# An antibody Fv against a 2Fe-2S domain protein

The starting design is an antibody Fv that sits across a helical patch, a pair of strands and the neighbouring loops of its target, a 2Fe-2S iron-sulfur cluster binding domain-containing protein from Bacillota. Every structure and binding outcome here is a computer prediction, not a measurement.

Target: MAKVTFISETEVKQGKSLLKAAGDANIKLKTSCDGKGKCGKCVVKVVSGELTEPTKSEIDILGNKKIKEGYRLACQADVTGDKVVVITKE

Starting design: VH: QVQLVQSGAEVKKPGASVKVSCRASGYTFDLYSISWVRQAPGQGLEWMGWIDPEDGETDYSQKLQGRVTMTTDTSTNTVYMELRTLQSDDTAVYYCARQKNIEYSDFGNDALKVWGQGTTVTVSS VL: DVVMTQSPLSLPVTLGQPASISCRSSQSLLDSYGFNDLNWFQQGPGQSPRRLIYKASDRSSGVPDRFSGSGSGTDFTLKISRVEAEDVGVYYCMQDLQLPFTFGGGTKVEIK

Computed backbone of the complex, before any changes:
């Protein structure tokens, strides 16, 4: 069996959420709460990069274990560094 | 603002113990581990170990195994590092630094970004 | 343990000129995601270490763009394009691929 990975890249201003950055890259992330952090559908796994600290909403929805594994809600995670790499699984 | 503030300088005699504190603020304490790193005068940096404040799990460098104990107090967001049976070559500046929890990941994208100010421990007769 | 070897040990440099520091690891630092788990720190006189670079080439927030990291596998380089007075201090590489985390021996950068 062969695994194929597709990679997409976009440039955004610092301060933009991962959800908005995905939209700029034409990557459709699930959402039903209009980016308010309540639905838990905009989950991404952060592999590298600097983002704002996890929010209370993220901790409540994802739990400590998922956040420690690199999972964030894309609508709650804003870019603060020069480069961020995420995996969109769901 | 994410911050680590350490306890003050200590002077100890050989054979004694020292307990250095590291108080965290500005983030959710149990989401990140704390590493301790020391630096002897005029020397480089030496990683001592880490503690996960959520469950108290630790991993110590083999050199210090048996002499070091790390603990946490979640009510005060504080990590403690105790080094026992001090010798003169334990004279160093001791730093705490925040890192990603190693137990859940083999890669560090946030390793040792935030450091405490350091605590000088002097061991002299 | 992964051994980290830095060169040079001392690097006197003229203000405004470039500086280059080498770090070599005893094994590949490539992780399962394809990143090199290599960090660079700068420690000014009397100060705590400050992380400059992570994942071999990514600048930490607030680090000026005159600092750049490169390299892959076992050979890594930190470059300062134009050294400023505030850049004096000791620079350390560190691997965080596996425990125990290990540091290079340091490179002292000073203005000559």

Numbering is sequential along each chain. Antibody residues are labelled heavy or light, and all others belong to the target. The heavy chain covers helical Ile59, Asn64, Ile67 and Lys68 and reaches Glu53. The light chain lies over strand residues Val47, Val85 and Ile87, and both chains meet at the loop residue Glu50. Each mutant is made from, and compared with, the running best, initially the starting design.

## The heavy loops and the acidic target loop

Q: Neither heavy Ser33 in CDR-H1 nor heavy Asp106 in CDR-H3 touches the target consistently. What does heavy Ser33Gly/Asp106Gly do?

A: Predicted affinity is higher, and this becomes the running best. Heavy Gly106 only grazes Val47, while heavy Phe107 leaves Val47 and light Lys55 leaves Ser48. The contacts do not explain the gain, though glycine may let the loops settle differently.

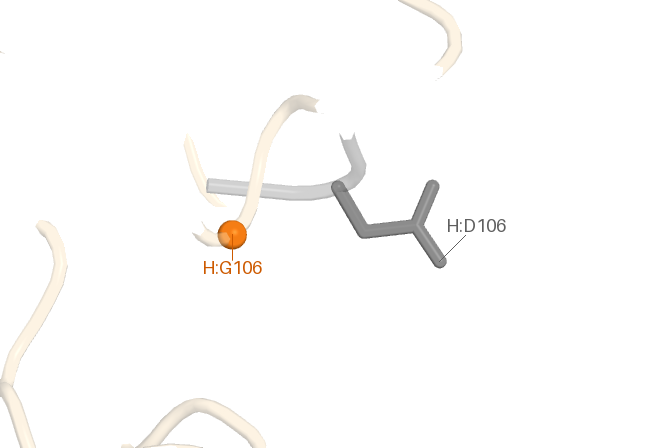
Heavy Asp106Gly is shown with the old side chain gray and the new orange; target residues, blue in close-ups, are too distant to appear here. Throughout, dashed lines are the polar contacts of just the one model drawn; the text counts only contacts that most of the models share.

Q: Heavy Leu31 rests against Pro54, Ile59, Asn64 and Ile67, heavy Asp52 pairs with Lys68, heavy Tyr104 lies on Lys68 and Glu69, and light Tyr54 covers Gly49 and Glu50. How does heavy Leu31Lys/Asp52Tyr/Tyr104Gln with light Tyr54Asn fare?

A: Computed binding goes down sharply. No reliable pose emerges, so new contacts are unknown. Removing a salt bridge and three packing side chains together probably costs too much.

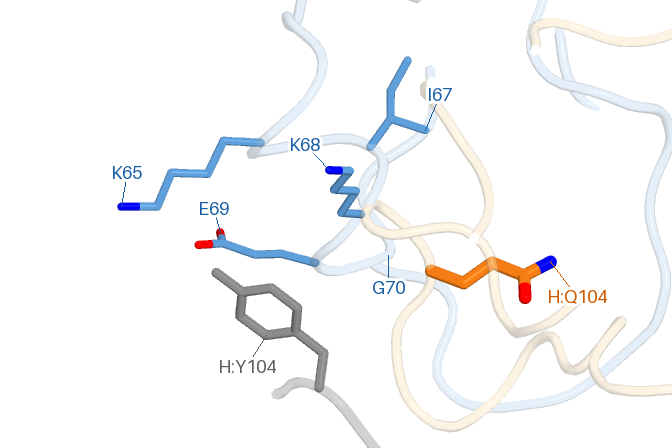
Heavy Tyr104Gln is overlaid on the earlier pose beside Lys65, Lys68 and Glu69.

Q: In the running best, heavy Tyr32 hydrogen-bonds to Glu53, and light Ser61 in CDR-L2 to Glu50. What follows from heavy Tyr32Thr with light Ser61Asp?

A: This mutant is expected to be a far weaker binder, and its placement is uncertain. Aspartate may repel Glu50, and threonine may be too short to reach Glu53.

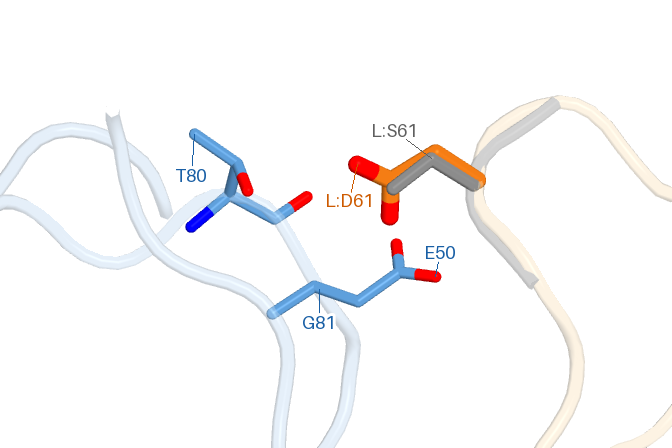
Light Ser61Asp is superimposed on the earlier pose near Glu50, Thr80 and Gly81.

Q: Heavy Leu31 occupies its largely nonpolar patch, and heavy Phe107 now leans on Glu69 and Gly70. What about heavy Leu31Gln/Phe107Tyr?

A: Predicted affinity is much lower. The glutamine keeps Ile59 and Ile67 and hydrogen-bonds to Asn64 but loses Pro54, while the tyrosine adds contact with Lys68. Burying an amide against two isoleucines may cost more than the hydrogen bond returns, although neither change is isolated.

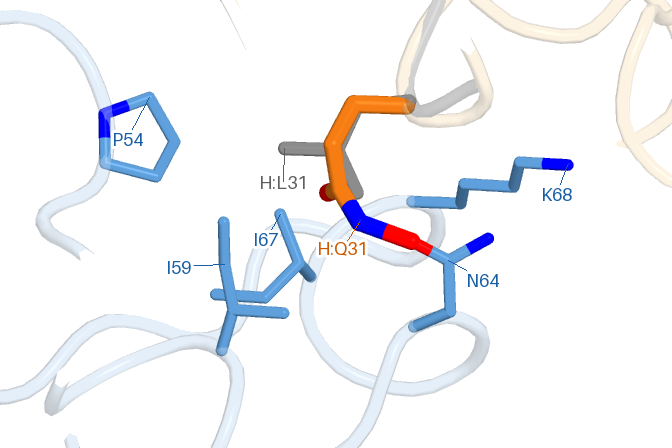
Heavy Leu31Gln appears among Pro54, Ile59, Asn64 and Ile67.

Q: Heavy Asp30 hydrogen-bonds to Asn64 and Lys68, and heavy Asn109 to the Gly49 backbone. With heavy Leu31 and heavy Phe107 placed as before, what does heavy Asp30Glu/Leu31Val/Phe107Asn/Asn109Gly do?

A: The combination is computed to be favorable, and all four changes carry forward. The valine contacts Asn64 and Ile67, the other three new residues merely brush the target, and heavy Tyr32 loses its bond to Glu53. Added contact cannot explain this; perhaps smaller side chains ease the fit.

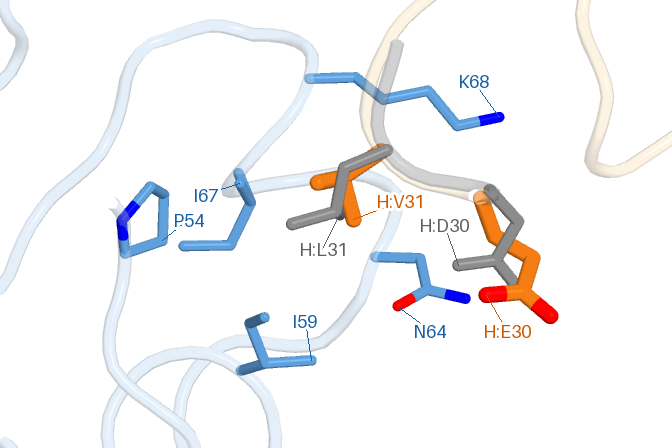
Heavy Leu31Val/Asp30Glu is shown with Pro54, Ile59, Asn64, Ile67 and Lys68.

Q: Heavy Tyr32 now skims Glu53 and Pro54, heavy Arg98 in CDR-H3 forms a salt bridge with Glu53, and light Tyr54 in the framework covers Gly49 and Glu50. How does heavy Tyr32Ala/Arg98Asn with light Tyr54Asn compare?

A: It is predicted to be strongly deleterious, with no dependable pose. The acidic loop plausibly needs the positive partner and aromatic cover that these changes remove.

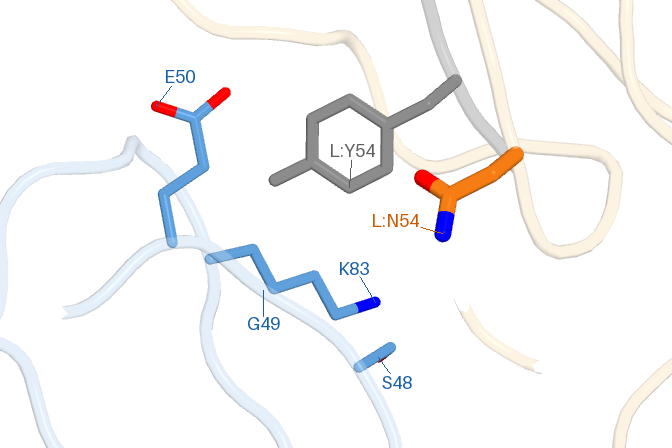
Light Tyr54Asn is drawn beside Ser48, Gly49, Glu50 and Lys83.

## CDR-H3 and the surroundings of Lys68

Q: Heavy Lys100 lightly touches Val46 and Gly70, heavy Asn101 grazes Lys68, and heavy Glu103 has no lasting contact. What does heavy Lys100Tyr/Asn101Val/Glu103Lys do?

A: Computed binding goes up, making this the running best. Heavy Val101 lies against Lys68, whose long hydrocarbon stem suits a nonpolar neighbour; the other two new residues make no consistent contact. Heavy Asn107 now meets Val46 and Ser48 and hydrogen-bonds to the Gly49 backbone, so part of the gain may come from reseating CDR-H3.

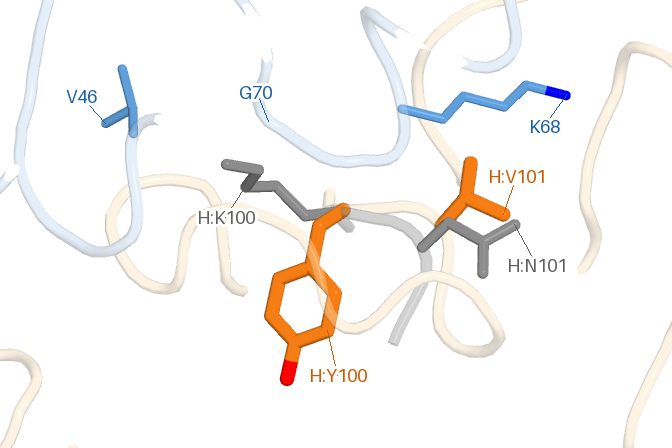
Heavy Asn101Val/Lys100Tyr appears with Val46, Lys68 and Gly70.

Q: Heavy Glu54 in CDR-H2 pairs with Lys68 and hydrogen-bonds to Asn64. Light Tyr33 in CDR-L1 bonds to Lys45 and covers Val47 and Ile87, and light Ser61 bonds to Glu50. What of heavy Glu54Thr with light Tyr33Phe/Ser61Tyr?

A: A weaker binder is expected. The threonine hydrogen-bonds to Lys68, the phenylalanine keeps only Val47, and light Tyr61 reaches Thr80 but retains only the backbone bond to Glu50. New bonds to Asp82 and Lys83 elsewhere apparently cannot offset the lost salt bridge and hydroxyl contacts.

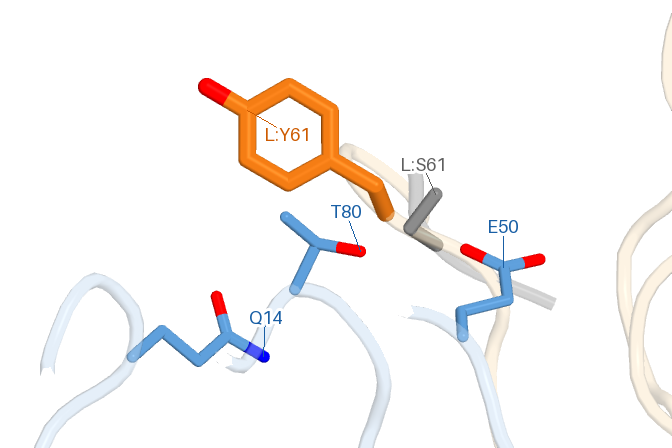
Light Ser61Tyr is shown near Gln14, Glu50 and Thr80.

Q: Heavy Glu30 skims Asn64 and Lys68, heavy Val31 contacts Asn64 and Ile67, and heavy Asn107 holds Val46, Ser48 and Gly49. What happens when heavy Glu30Asp/Val31Leu/Asn107Phe restores their starting residues?

A: Predicted affinity is lower. The leucine regains Pro54 and Ile59 and the aspartate makes a backbone hydrogen bond with Lys68, but the phenylalanine touches only Gly70. Losing the asparagine's foothold may outweigh the fuller CDR-H1 packing.

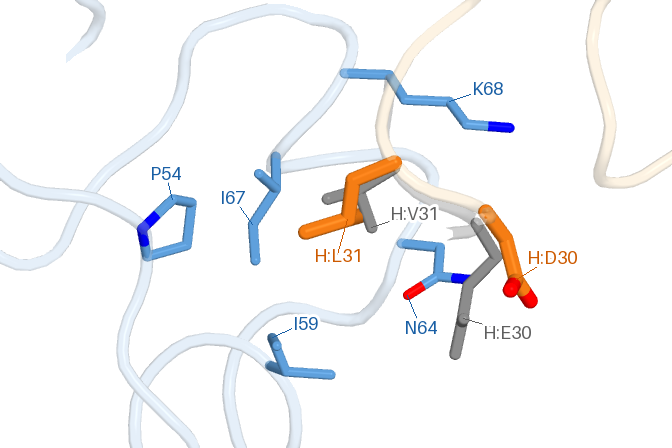
Heavy Val31Leu/Glu30Asp is drawn with Pro54, Ile59, Asn64, Ile67 and Lys68.

## Around Glu50 and Glu53

Q: Light Tyr54 lies over Gly49 and Glu50, and light Ser61 hydrogen-bonds to Glu50. How does light Tyr54Lys/Ser61Lys fare?

A: The pair is computed to be unfavorable. Light Lys54 keeps the packing and adds a salt bridge to Glu50, but light Lys61 keeps only the backbone bond, and heavy Asp110 now sits near the like-charged Glu50. Already paired with heavy Lys113 and light Arg51, that glutamate may gain little from another cation.

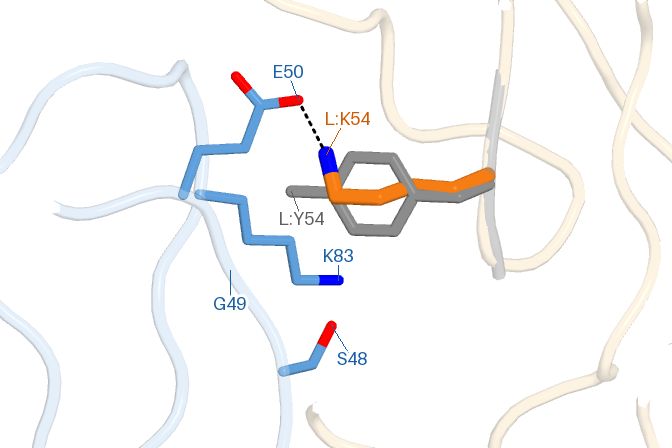
Light Tyr54Lys appears beside Ser48, Gly49, Glu50 and Lys83.

Q: Heavy Arg98 pairs with Glu53, and heavy Gly106 just reaches Lys68. What does heavy Arg98Tyr/Gly106Arg do?

A: Computed binding goes down. The tyrosine offers Glu53 a hydrogen bond in place of a salt bridge, and the new arginine only skims Val47, Lys68 and Gly70. The likely cost is a lost charge pair, added bulk with little return, or both.

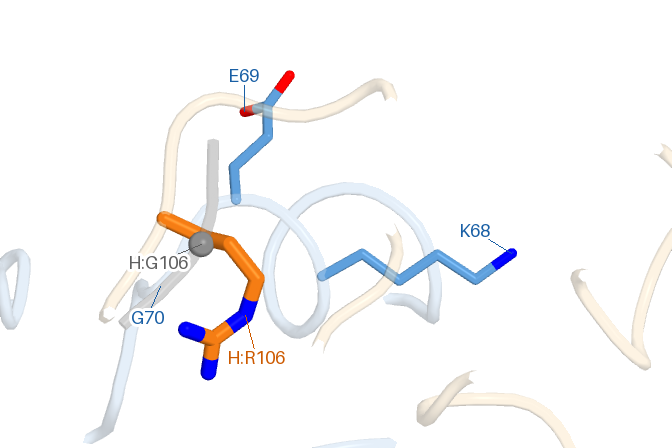
Heavy Gly106Arg is shown near Lys68, Glu69 and Gly70.

Q: Heavy Glu30 and heavy Gly106 make only glancing contacts, while heavy Arg98 holds Glu53. What about heavy Glu30Asp/Arg98Lys/Gly106Leu?

A: This set is predicted to be deleterious. The lysine preserves the salt bridge and the aspartate bonds to Asn64, but the leucine finds no steady partner, and heavy Asn107 loses Val46, Ser48 and Gly49. A side chain at heavy position 106 may disturb the loop's shape.

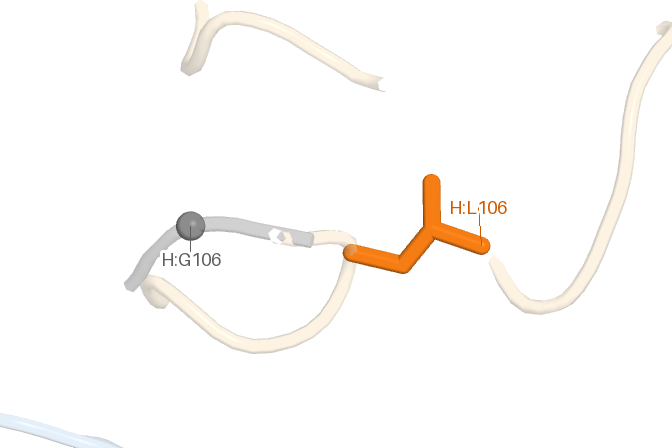
Heavy Gly106Leu is shown with the old binder overlaid on the new pose and no target residue near enough to draw.

## The helical patch and the strands

Q: Heavy Val31 meets Asn64 and Ile67, heavy Glu54 holds Asn64 and Lys68, and light Tyr33 spans Lys45, Val47 and Ile87. How does heavy Val31Ile/Glu54Tyr with light Tyr33Asp compare?

A: It is expected to be a weaker binder. The isoleucine contacts Pro54, Ile59 and Ile67, but heavy Tyr54 keeps only Asn64 and light Asp33 only Val47. Giving up their polar links to both target lysines probably contributes.

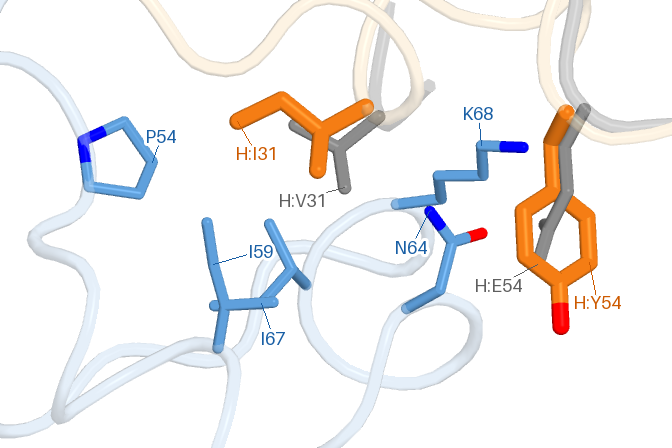
Heavy Val31Ile/Glu54Tyr appears among Pro54, Ile59, Asn64, Ile67 and Lys68.

Q: Heavy Asn107 bonds to Gly49, heavy Gly109 brushes Gly49 and Glu50, and light Phe35 in CDR-L1 covers Val47, Ser48 and Val85. What follows from heavy Asn107Met/Gly109Gln with light Phe35Glu?

A: Predicted affinity is far lower. The glutamine takes over the Gly49 backbone bond, but the methionine and glutamate hardly touch the target, and neighbouring light-chain contacts fall away. A carboxylate is presumably a poor substitute for a ring lying on valines, though the heavy changes may share the blame.

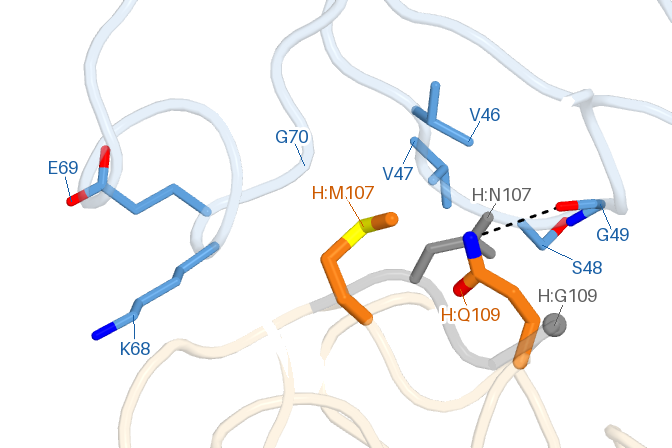
Heavy Asn107Met/Gly109Gln is drawn with Val46 through Gly49 and Lys68 through Gly70.

Q: Heavy Tyr104 lies along Lys65, Lys68 and Glu69, and light Phe35 sits on the strands. What does heavy Tyr104Asn with light Phe35Tyr do?

A: These changes are computed to be unfavorable. The asparagine makes only faint contacts, while light Tyr35 gains a hydrogen bond to Ser48 but loses Val85. Reduced aromatic packing at both sites is a plausible cause.

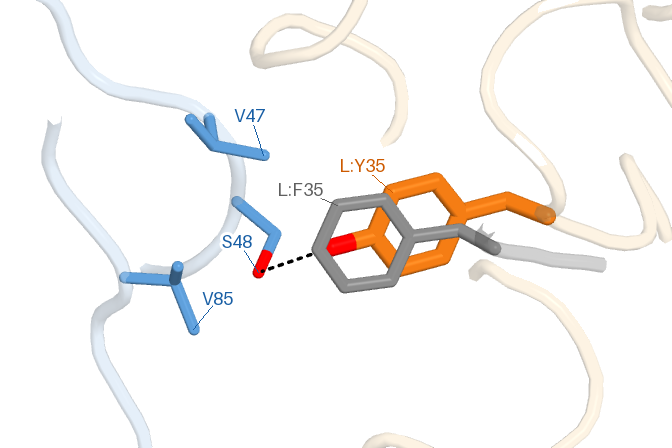
Light Phe35Tyr is shown against Val47, Ser48 and Val85.

Q: Heavy Glu54 pairs with Lys68, heavy Gly106 grazes it, and light Ser61 bonds to Glu50. What of heavy Glu54Gln/Gly106Trp with light Ser61His?

A: Computed binding goes down. The tryptophan contacts Val46, Glu69 and Gly70 and bonds to the Val46 backbone, and the histidine bonds to the Thr80 backbone. However, the glutamine trades the Lys68 salt bridge for a hydrogen bond, and heavy Asn107 leaves Val46 and Ser48. These losses may outweigh the additions.

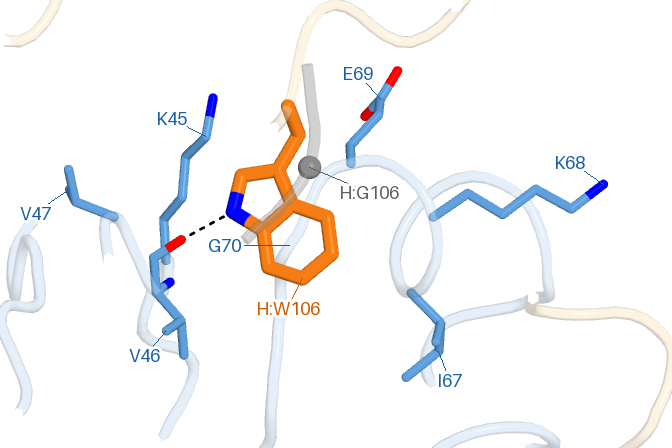
Heavy Gly106Trp appears with Lys45 through Val47 and Ile67 through Gly70.

Q: Heavy Tyr32 rests on Pro54, and salt bridges join heavy Asp52 to Lys68, heavy Lys113 to Glu50 and light Arg59 to Asp82. How does heavy Tyr32Ser/Asp52Ser/Lys113Arg with light Arg59Lys fare?

A: A much weaker binder is expected. Both basic replacements keep their bridges, and heavy Arg113 adds one to Glu53. Heavy Ser52 hydrogen-bonds to Lys68, which now pairs with heavy Asp55. Heavy Ser32 loses contact and heavy Tyr104 slips off Lys65 and Lys68, so lost packing may matter more here than charge.

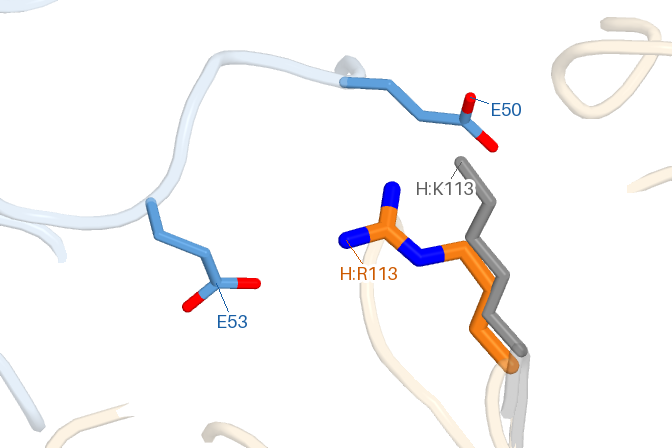
Heavy Lys113Arg is drawn beside Glu50 and Glu53.

## The whole interface

The overall best comes from the seventh mutant and carries heavy Asp30Glu/Leu31Val/Ser33Gly/Lys100Tyr/Asn101Val/Glu103Lys/Asp106Gly/Phe107Asn/Asn109Gly, with the light chain unchanged. Its predicted affinity is far higher than the starting design's, and its interface is modelled with confidence.

Best design: VH: QVQLVQSGAEVKKPGASVKVSCRASGYTFEVYGISWVRQAPGQGLEWMGWIDPEDGETDYSQKLQGRVTMTTDTSTNTVYMELRTLQSDDTAVYYCARQYVIKYSGNGGDALKVWGQGTTVTVSS VL: DVVMTQSPLSLPVTLGQPASISCRSSQSLLDSYGFNDLNWFQQGPGQSPRRLIYKASDRSSGVPDRFSGSGSGTDFTLKISRVEAEDVGVYYCMQDLQLPFTFGGGTKVEIK

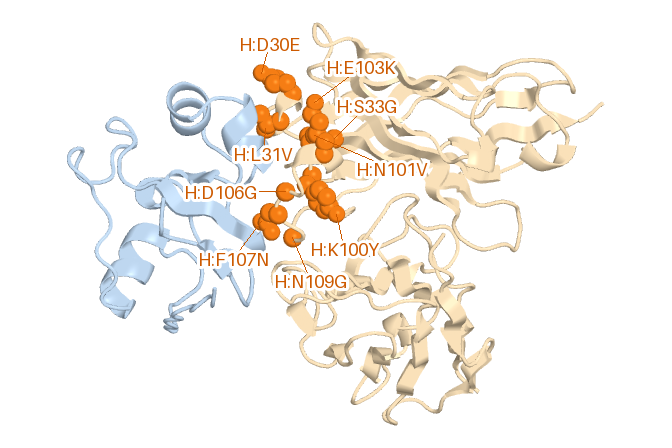
The whole complex shows the target in pale blue and the binder in pale orange, with side chains that differ from the start as orange spheres.

Because every mutant combines changes, preferences at single positions are inferences. The predictions favor matched charges: heavy Asp52 and heavy Glu54 around Lys68, heavy Arg98 at Glu53, heavy Lys113 and light Arg51 at Glu50, and light Asp58 and light Arg59 opposite Lys83 and Asp82. A small hydrogen-bonding residue, light Ser61, completes the Glu50 site.

They also favor aromatic cover, with light Tyr33 and light Phe35 on the strands, light Tyr54 and heavy Tyr32 on the acidic loop, and heavy Tyr104 on the helix. Elsewhere, compact residues do best in the model: valines at heavy positions 31 and 101, glycines at heavy 106 and 109, and heavy Asn107 bonded to the Gly49 backbone.

The predictions disfavor neutralizing the partners of Lys68 or Glu53, shrinking the aromatics, placing polar or charged groups on nonpolar patches, and adding bulk at heavy positions 106 and 107, even when a larger side chain makes new contacts of its own.